# Fitting a minibinder to a helical face of a TetR family protein

Acidic, basic and nonpolar side chains lie close together on this mostly helical site. A binder has to cover the nonpolar patches while giving any polar group it buries a substitute for water. The target is the TetR family transcriptional regulator C-terminal domain-containing protein from Kribbella sancticallisti, and the binder is a 93-residue minibinder.

Target sequence: KENLFREAVAYYNDPQRSPTTRALRDQPTARAAVESMLRDNARLYTDPDNPRGCLIVLAGTTYTPDSEPVKDLLKDLRCRDLGDLLQRLHEASVDGELPHHVEPAALARFVITILQGLSIQARDGASLEQLNAVIHQTMRAWDHLTTA

Starting binder sequence: SSMLKEQAEKRAEKGAELIEEVVNDDSLDHSEKQRLLNRAFVHFFTAFDLYKEAGEDAEIVIETMEEVAGKLDKKSREKAERFIAQAKRSANR

Backbone model:
């Protein structure tokens, strides 16, 4: 059981298969990258046929102290996502997309907080439509937070 | 945490690789060197934030950021110096 779980987490840890990694790499602006990251992960969290999404939702919100090694693996995955997002936002700052008053670390933490909340909402039964409504509000907040 | 520290180290290694390329590849023109230096700066700044999030001493990364900024032409250097000032303020918290 734990070994199967570790295999699924290792599969997710592959950067080429991560919706977060692809969105942050492939989108032309940080705004588009963040929106694509949130929407692609929302699809993952709500897809009953995708074992990676199911395991991430369960592992991120429901585990026992006996699962400490799995907890550490999931923490590592979340730390990678924060790092990848930080890198993308720093690139956007240097490129001039983000105004100089925007602190990339604070903005990254805001976005990651929303992302992690989407996984909790999905565990609690939220539909993709309900998650997309949160993402819509998040992108309106992004526009306000990134105004010059 | 040791996981954020590992992510920070990965970014710093990437920045260092770009600096080595600037130093060792005699075929690069000025514009290409500037592009690599800007990318290296971004990697080091990301490492700084990750070290700080990990609860590690990030001061040595600030010194590296200053060294890279000193090699940038004026427009890019002025931007990098503002980011370094921001990093120094957040390091004191």
């Amino acid at each position: 059981k734990e070994n199967l779980f570790r295999e699924a987490v290792a599969y997710y840890n592959d950067p080429q298969r991560s919706p977060t990694t692809r969105a942050l790499r492939d989108q032309p602006t940080a705004r588009a990258a963040v929106e694509s990251m949130l929407r692609d992960n929302a699809r993952l969290y709500t897809d009953p046929d995708n074992p990676r999404g199911c395991l991430i939702v369960l592992a991120g919100t429901t585990y026992t102290p006996d699962s400490e090694p799995v907890k550490d693996l999931l923490k590592d995955l979340r730390c990678r996502d924060l790092g990848d997002l930080l890198q993308r936002l720093h690139e956007a700052s240097v490129d001039g997309e983000l105004p100089h008053h925007v602190e990339p670390a604070a903005l990254a933490r805001f976005v990651i907080t929303i992302l992690q909340g989407l996984s909790i909402q999905a565990r609690d039964g939220a539909s993709l439509e309900q998650l997309n409504a949160v993402i819509h509000q998040t992108m309106r907040a992004w526009d306000h937070l990134t105004t010059a | 945490s040791s996981m954020l520290k590992e992510q920070a180290e990965k970014r710093a290694e990437k920045g260092a690789e770009l600096i080595e390329e600037v130093v060792n590849d005699d075929s690069l023109d000025h514009s290409e060197k500037q592009r690599l230096l800007n990318r290296a700066f971004v990697h080091f700044f990301t490492a700084f934030d990750l070290y700080k999030e990990a609860g590690e001493d990030a001061e040595i990364v600030i010194e590296t950021m200053e060294e890279v900024a000193g090699k940038l032409d004026k427009k890019s250097r002025e931007k990098a110096e503002r980011f370094i000032a921001q990093a120094k303020r957040s390091a004191n918290r």

Every structure and binding effect described here is computed, not measured. Each design is compared with the parent sequence, meaning the best one so far. Substitutions are always in the binder.

## Helix 2 and the flanking helix 4

Design 1. Val42, in binder helix 2, rests against target His90, Glu91 and Val94. Does predicted binding survive Val42→Ala intact?

Result: Yes, and it improves. Alanine keeps the His90 and Glu91 contacts, while binder Asn38 takes over at Val94 and binder Arg39 packs against Glu91. The smaller side chain probably lets the helix settle more comfortably. Ala42 enters the parent sequence.

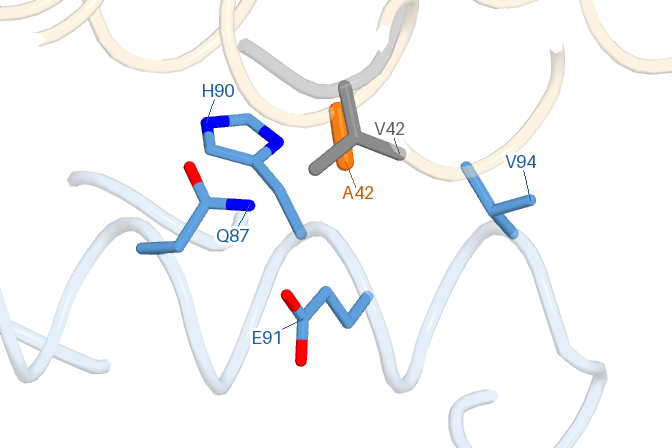
Val42→Ala, with the old side chain in gray, the new one in orange, and target Gln87, His90, Glu91 and Val94 in blue. Only one of the repeated predictions is pictured each time, with dashes for its possible hydrogen bonds; the description keeps to bonds found in a majority of the models.

Design 2. Glu53, farther along helix 2, forms a salt bridge with target Arg109. Glu53→Thr: keep or toss, binding-wise?

Result: Either, as predicted binding is about the same. Threonine only grazes Arg109, which suggests that the salt bridge adds little. Glu53 stays.

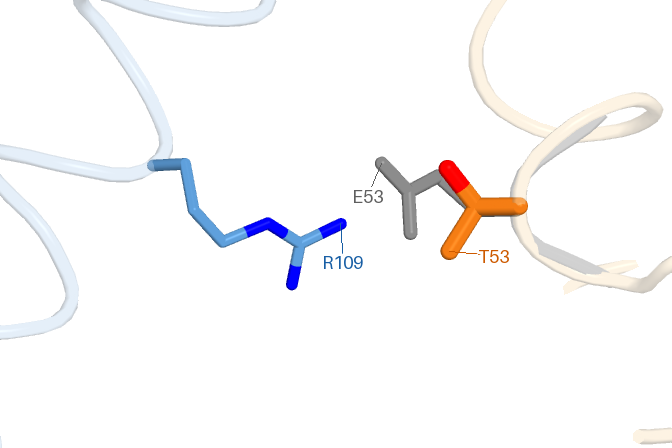
Glu53→Thr beside target Arg109.

Design 3. Phe45 in helix 2 leans on target His90. Lys79 in helix 4 touches target Val94 and hydrogen-bonds to its backbone. True or false: Phe45→Tyr + Lys79→Arg binds less tightly than the parent sequence.

Result: False; predicted binding is roughly equal. Both conservative replacements reproduce the old contacts, although binder Asn38 leaves Val94 and binder Arg39 loses a salt bridge to target Glu91. Neither substitution is adopted.

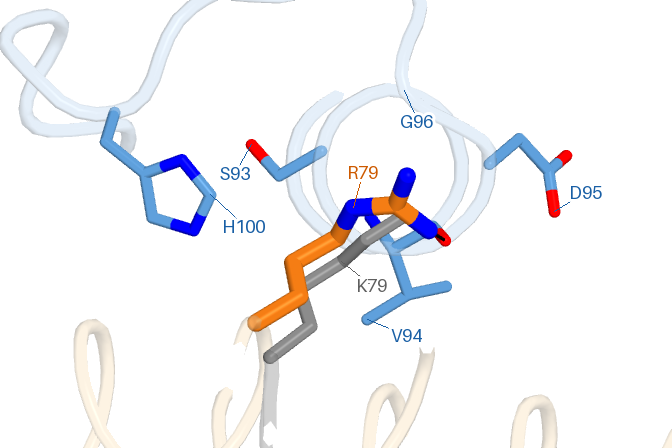
Lys79→Arg near target Ser93, Val94, Asp95, Gly96 and His100.

Design 4. Ala42 touches target His90 and Glu91, and Phe45 also meets His90. Is Ala42→Gly + Phe45→Leu likely to harm binding?

Result: Yes, predicted binding is far weaker, and the pair is dropped. Leucine still reaches His90, but glycine only brushes target Gln87, and binder Arg39 parts from Glu91. Glycine may leave a gap and loosen the helix, though this design alone cannot assign the blame.

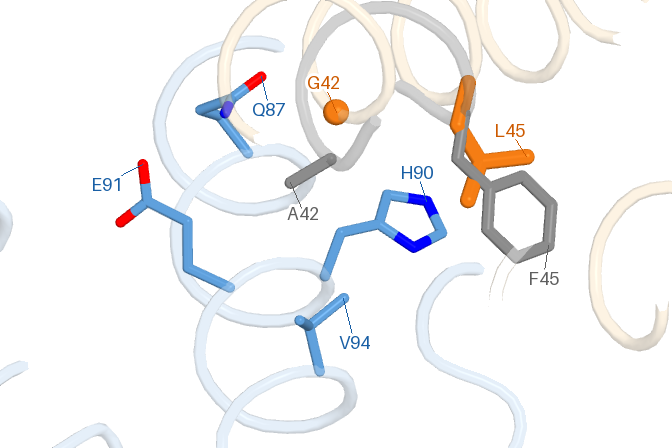
Ala42→Gly + Phe45→Leu with target Gln87, His90, Glu91 and Val94.

Design 5. Thr46, in the middle of the helix 2 face, packs against target Leu86 and Gln87 and hydrogen-bonds to the latter. Does predicted binding survive Thr46→Ile intact?

Result: No, it weakens sharply, and no reliable bound arrangement emerges. Isoleucine is larger and has no hydroxyl, so crowding, the missing hydrogen bond or both could be responsible. Thr46 stays.

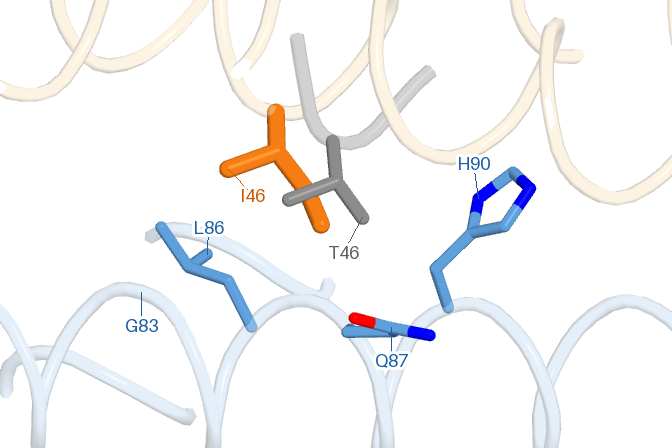
Thr46→Ile among target Gly83, Leu86, Gln87 and His90.

Design 6. Phe83 in helix 4 covers target Ser93, Val94 and the loop residue His100. Phe83→Leu: keep or toss?

Result: Either; predicted binding hardly moves. Leucine retains only the Ser93 contact, but binder Gln86 gains a hydrogen bond to the His100 backbone, perhaps making up the difference. The parent sequence keeps Phe83.

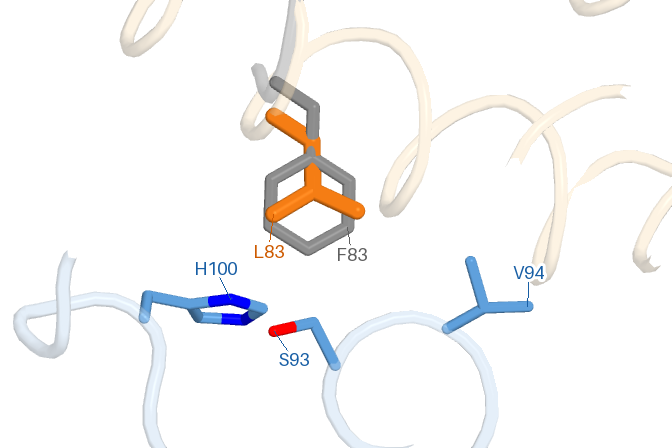
Phe83→Leu facing target Ser93, Val94 and His100.

## Along the target helix, from Asp72 to Glu91

Design 7. His43 in helix 2 lies against target Gln87 and hydrogen-bonds to it. True or false: His43→Phe binds less tightly than the parent sequence.

Result: False; the two are predicted to bind about equally. Phenylalanine keeps the packing without the hydrogen bond, and binder Thr46 gains a bond to the Gln87 backbone. A ring of either kind seems adequate, and His43 stays.

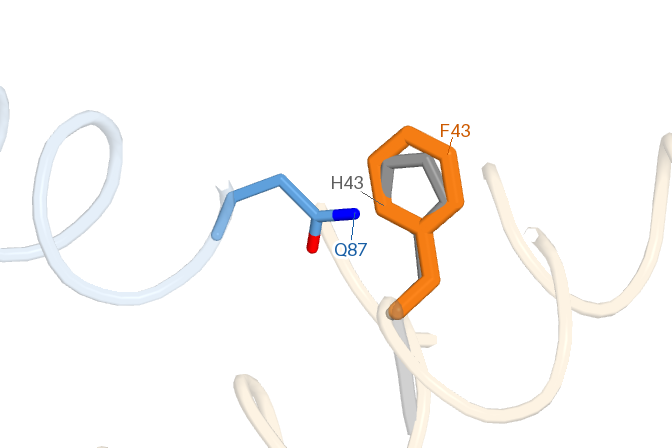
His43→Phe next to target Gln87.

Design 8. Leu50 in helix 2 nestles against target Leu82, Gly83 and Leu86. Is Leu50→Phe likely to harm binding?

Result: Yes, the predicted harm is large. The ring touches target Cys79 and Gly83 but neither leucine, and binder Met3, Leu4 and Gln7 each lose a contact. Glycine's lack of a side chain presumably leaves a shallow hollow that suits leucine, whereas a rigid ring disturbs the fit as far as helix 1. Leu50 stays.

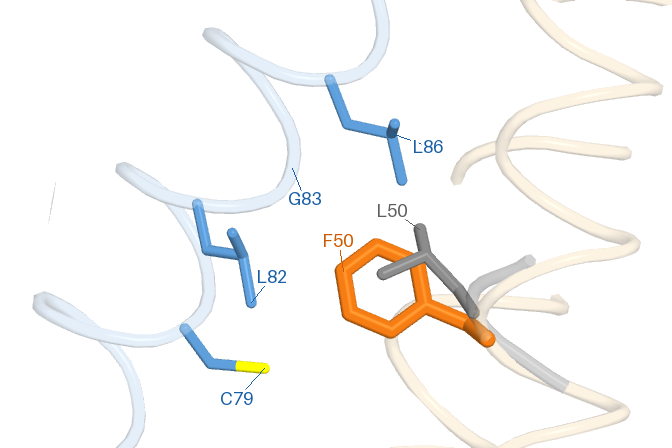
Leu50→Phe with target Cys79, Leu82, Gly83 and Leu86.

Design 9. Met3, near the start of helix 1, lies across target Asp72, Lys75, Asp76 and Cys79. Does predicted binding survive Met3→His intact?

Result: Yes, and it strengthens. Histidine hydrogen-bonds to both aspartates while still packing against Lys75, Asp76 and Cys79. Methionine cannot donate hydrogen bonds from its side chain, so the polar ring is plausibly a better match for this acidic patch. His3 joins Ala42 in the parent sequence.

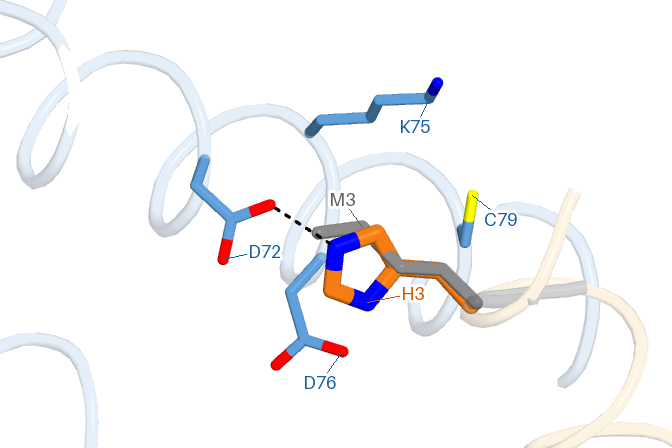
Met3→His beside target Asp72, Lys75, Asp76 and Cys79.

Design 10. Arg39 in helix 2 touches target Glu91 and pairs with target Asp95, while Leu50 sits against target Leu82, Gly83 and Leu86. Arg39→Phe + Leu50→Tyr: keep or toss?

Result: Toss; predicted binding is much worse, with no dependable model of the complex. Design 8 casts suspicion on a ring at position 50, but removing a positive charge beside two acidic residues could also contribute.

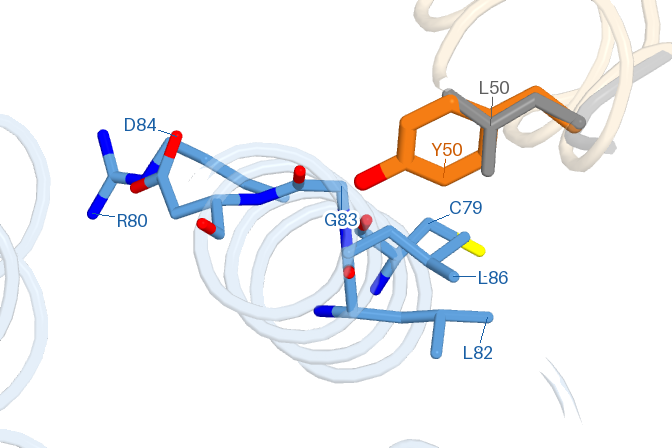
Leu50→Tyr, with the variant overlaid on the earlier design's pose, near target Cys79, Leu82, Gly83 and Leu86.

Design 11. Arg11 in helix 1 forms a salt bridge with target Asp84 and touches target Gln87. True or false: Arg11→Asn binds less tightly than the parent sequence.

Result: False; predicted binding is about level. Asparagine scarcely reaches Gln87, the salt bridge disappears, and binder Thr46 loses its hydrogen bond to Gln87. The contacts do not explain why this costs so little. Arg11 stays for now.

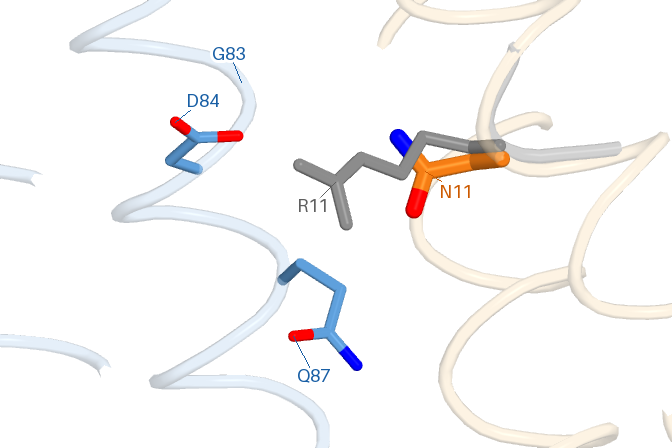
Arg11→Asn near target Gly83, Asp84 and Gln87.

## The His90 patch and the charged rim

Design 12. Ala42 sets its methyl group against target His90 and Glu91. Is Ala42→Ile likely to harm binding?

Result: Yes, predicted binding weakens. Isoleucine adds a contact with target Val94, but binder Asn38 loses that partner, and binder Arg11 and His43 lose interactions with target Gln87. Like the original valine, this branched side chain appears too bulky for the spot. Ala42 stays.

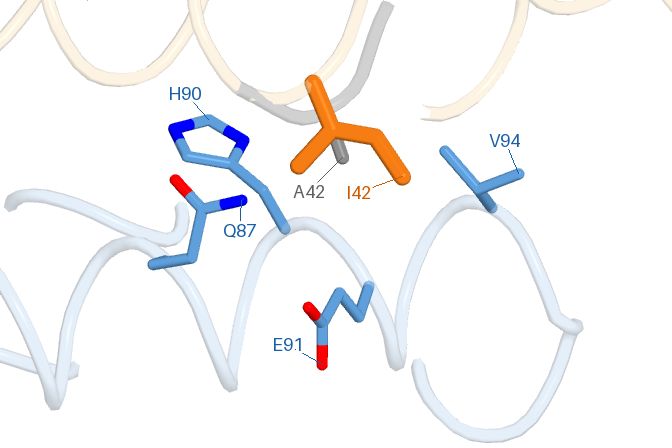
Ala42→Ile among target Gln87, His90, Glu91 and Val94.

Design 13. Arg11 pairs with target Asp84 and touches target Gln87, while Glu53 pairs with target Arg109. Does predicted binding survive Arg11→Lys + Glu53→Met intact?

Result: Yes, and it improves. Lysine preserves the Asp84 salt bridge and packs on target Gly83. Methionine trades a charge pair for packing against target Ala105 and Arg109, reaching surface that the short threonine of design 2 largely missed. Either change or both may account for the gain, and both enter the parent sequence.

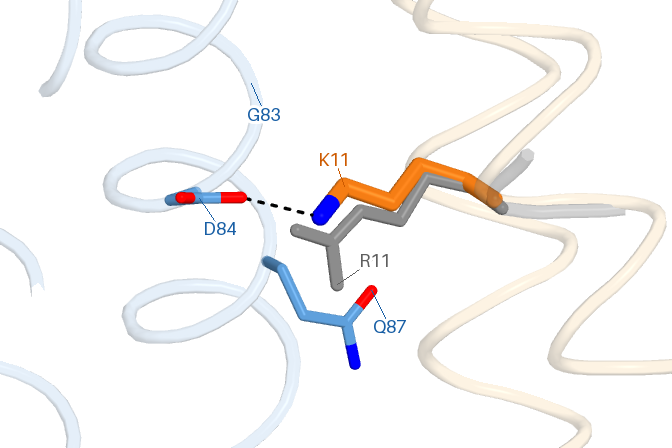
Arg11→Lys with target Gly83, Asp84 and Gln87.

Design 14. Phe45 still rests on target His90. Phe45→Leu, this time alone: keep or toss?

Result: Either; predicted binding is essentially unchanged, and Phe45 stays. Leucine maintains the His90 contact, so an aromatic ring seems unnecessary. This points to glycine as the likely cause of the loss in design 4, although the parent sequence has changed since then.

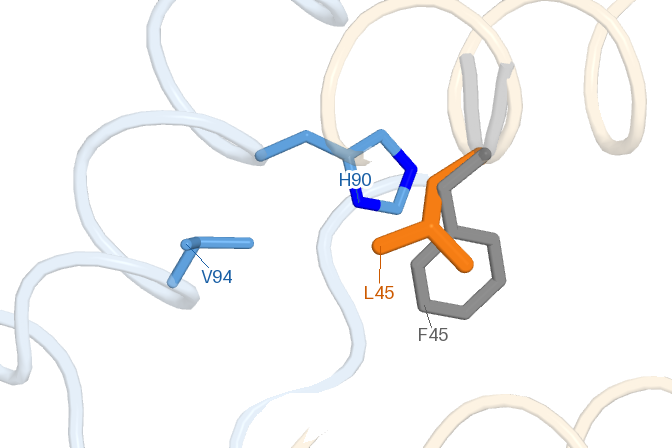
Phe45→Leu beside target His90 and Val94.

## Around target Leu86

Design 15. Asp49 in helix 2 touches target Leu86 and Ala105 and hydrogen-bonds to target His90, on which Phe45 leans. True or false: Phe45→Asp + Asp49→Glu binds less tightly than the parent sequence.

Result: True, far less tightly in the prediction, so the pair is dropped. Glu49 keeps the packing but loses the hydrogen bond, while Asp45 both touches and hydrogen-bonds to His90. The cost may come from reduced nonpolar cover, two acids a helical turn apart, or glutamate's extra length; these cannot be separated here.

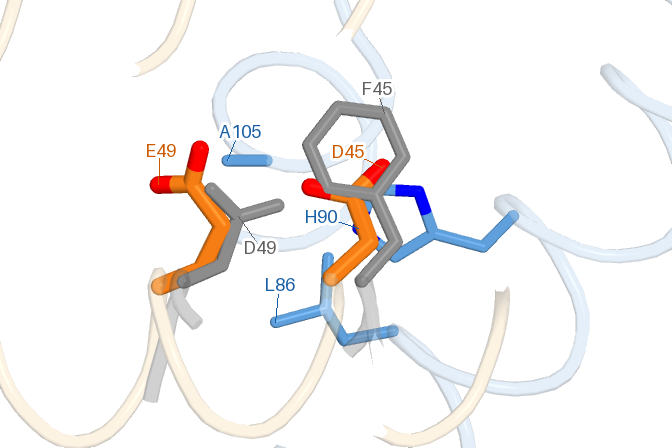
Phe45→Asp + Asp49→Glu with target Leu86, His90 and Ala105.

Design 16. In the current parent sequence, Leu50 contacts target Gly83 and Leu86. Is Leu50→Arg likely to harm binding?

Result: Yes, the predicted loss is severe, and no convincing bound arrangement is found. Arginine probably forces a long, charged side chain into a snug nonpolar space. Like phenylalanine and tyrosine, it is larger than leucine. Leu50 stays.

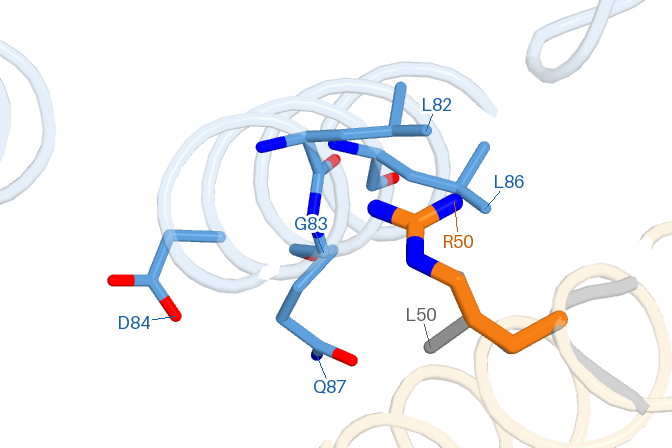
Leu50→Arg, with the variant overlaid on the earlier design's pose, near target Leu82, Gly83, Asp84, Leu86 and Gln87.

## The whole interface

The best overall is design 13, carrying Met3→His + Arg11→Lys + Val42→Ala + Glu53→Met. It is predicted to bind far better than the starting binder, and its interface is modelled with confidence.

Final binder sequence: SSHLKEQAEKKAEKGAELIEEVVNDDSLDHSEKQRLLNRAFAHFFTAFDLYKMAGEDAEIVIETMEEVAGKLDKKSREKAERFIAQAKRSANR

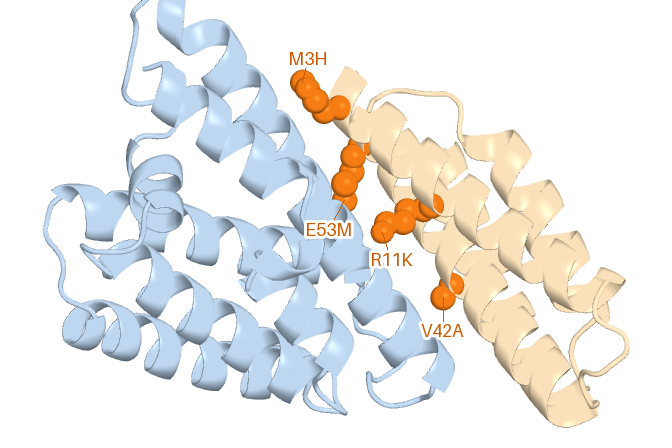
The final complex, with the target in pale blue, the binder in pale orange, and side chains that differ from the start as orange spheres.

The predictions favor a closely fitted helix 2 as the core of the interface. They prefer alanine at binder position 42 against target His90 and Glu91, threonine at 46 against Leu86 and Gln87, and leucine at 50 over Gly83 and Leu86. Position 45 accepts phenylalanine, tyrosine or leucine against His90, and is best left beside Asp49, whose only tested replacement came in a pair.

At the edges, the predictions favor a hydrogen-bonding histidine at binder position 3 for the target's Asp72 and Asp76 patch, and Lys11 together with Met53 to meet target Asp84, Ala105 and Arg109. Binder positions 43, 79 and 83 tolerate the similar side chains tried, and neither original salt bridge at 11 or 53 appears essential alone.

The predictions argue against extra bulk at binder positions 42, 46 and 50, and especially against a ring or arginine at 50. Glycine at 42 and the Asp45 + Glu49 combination are also best avoided.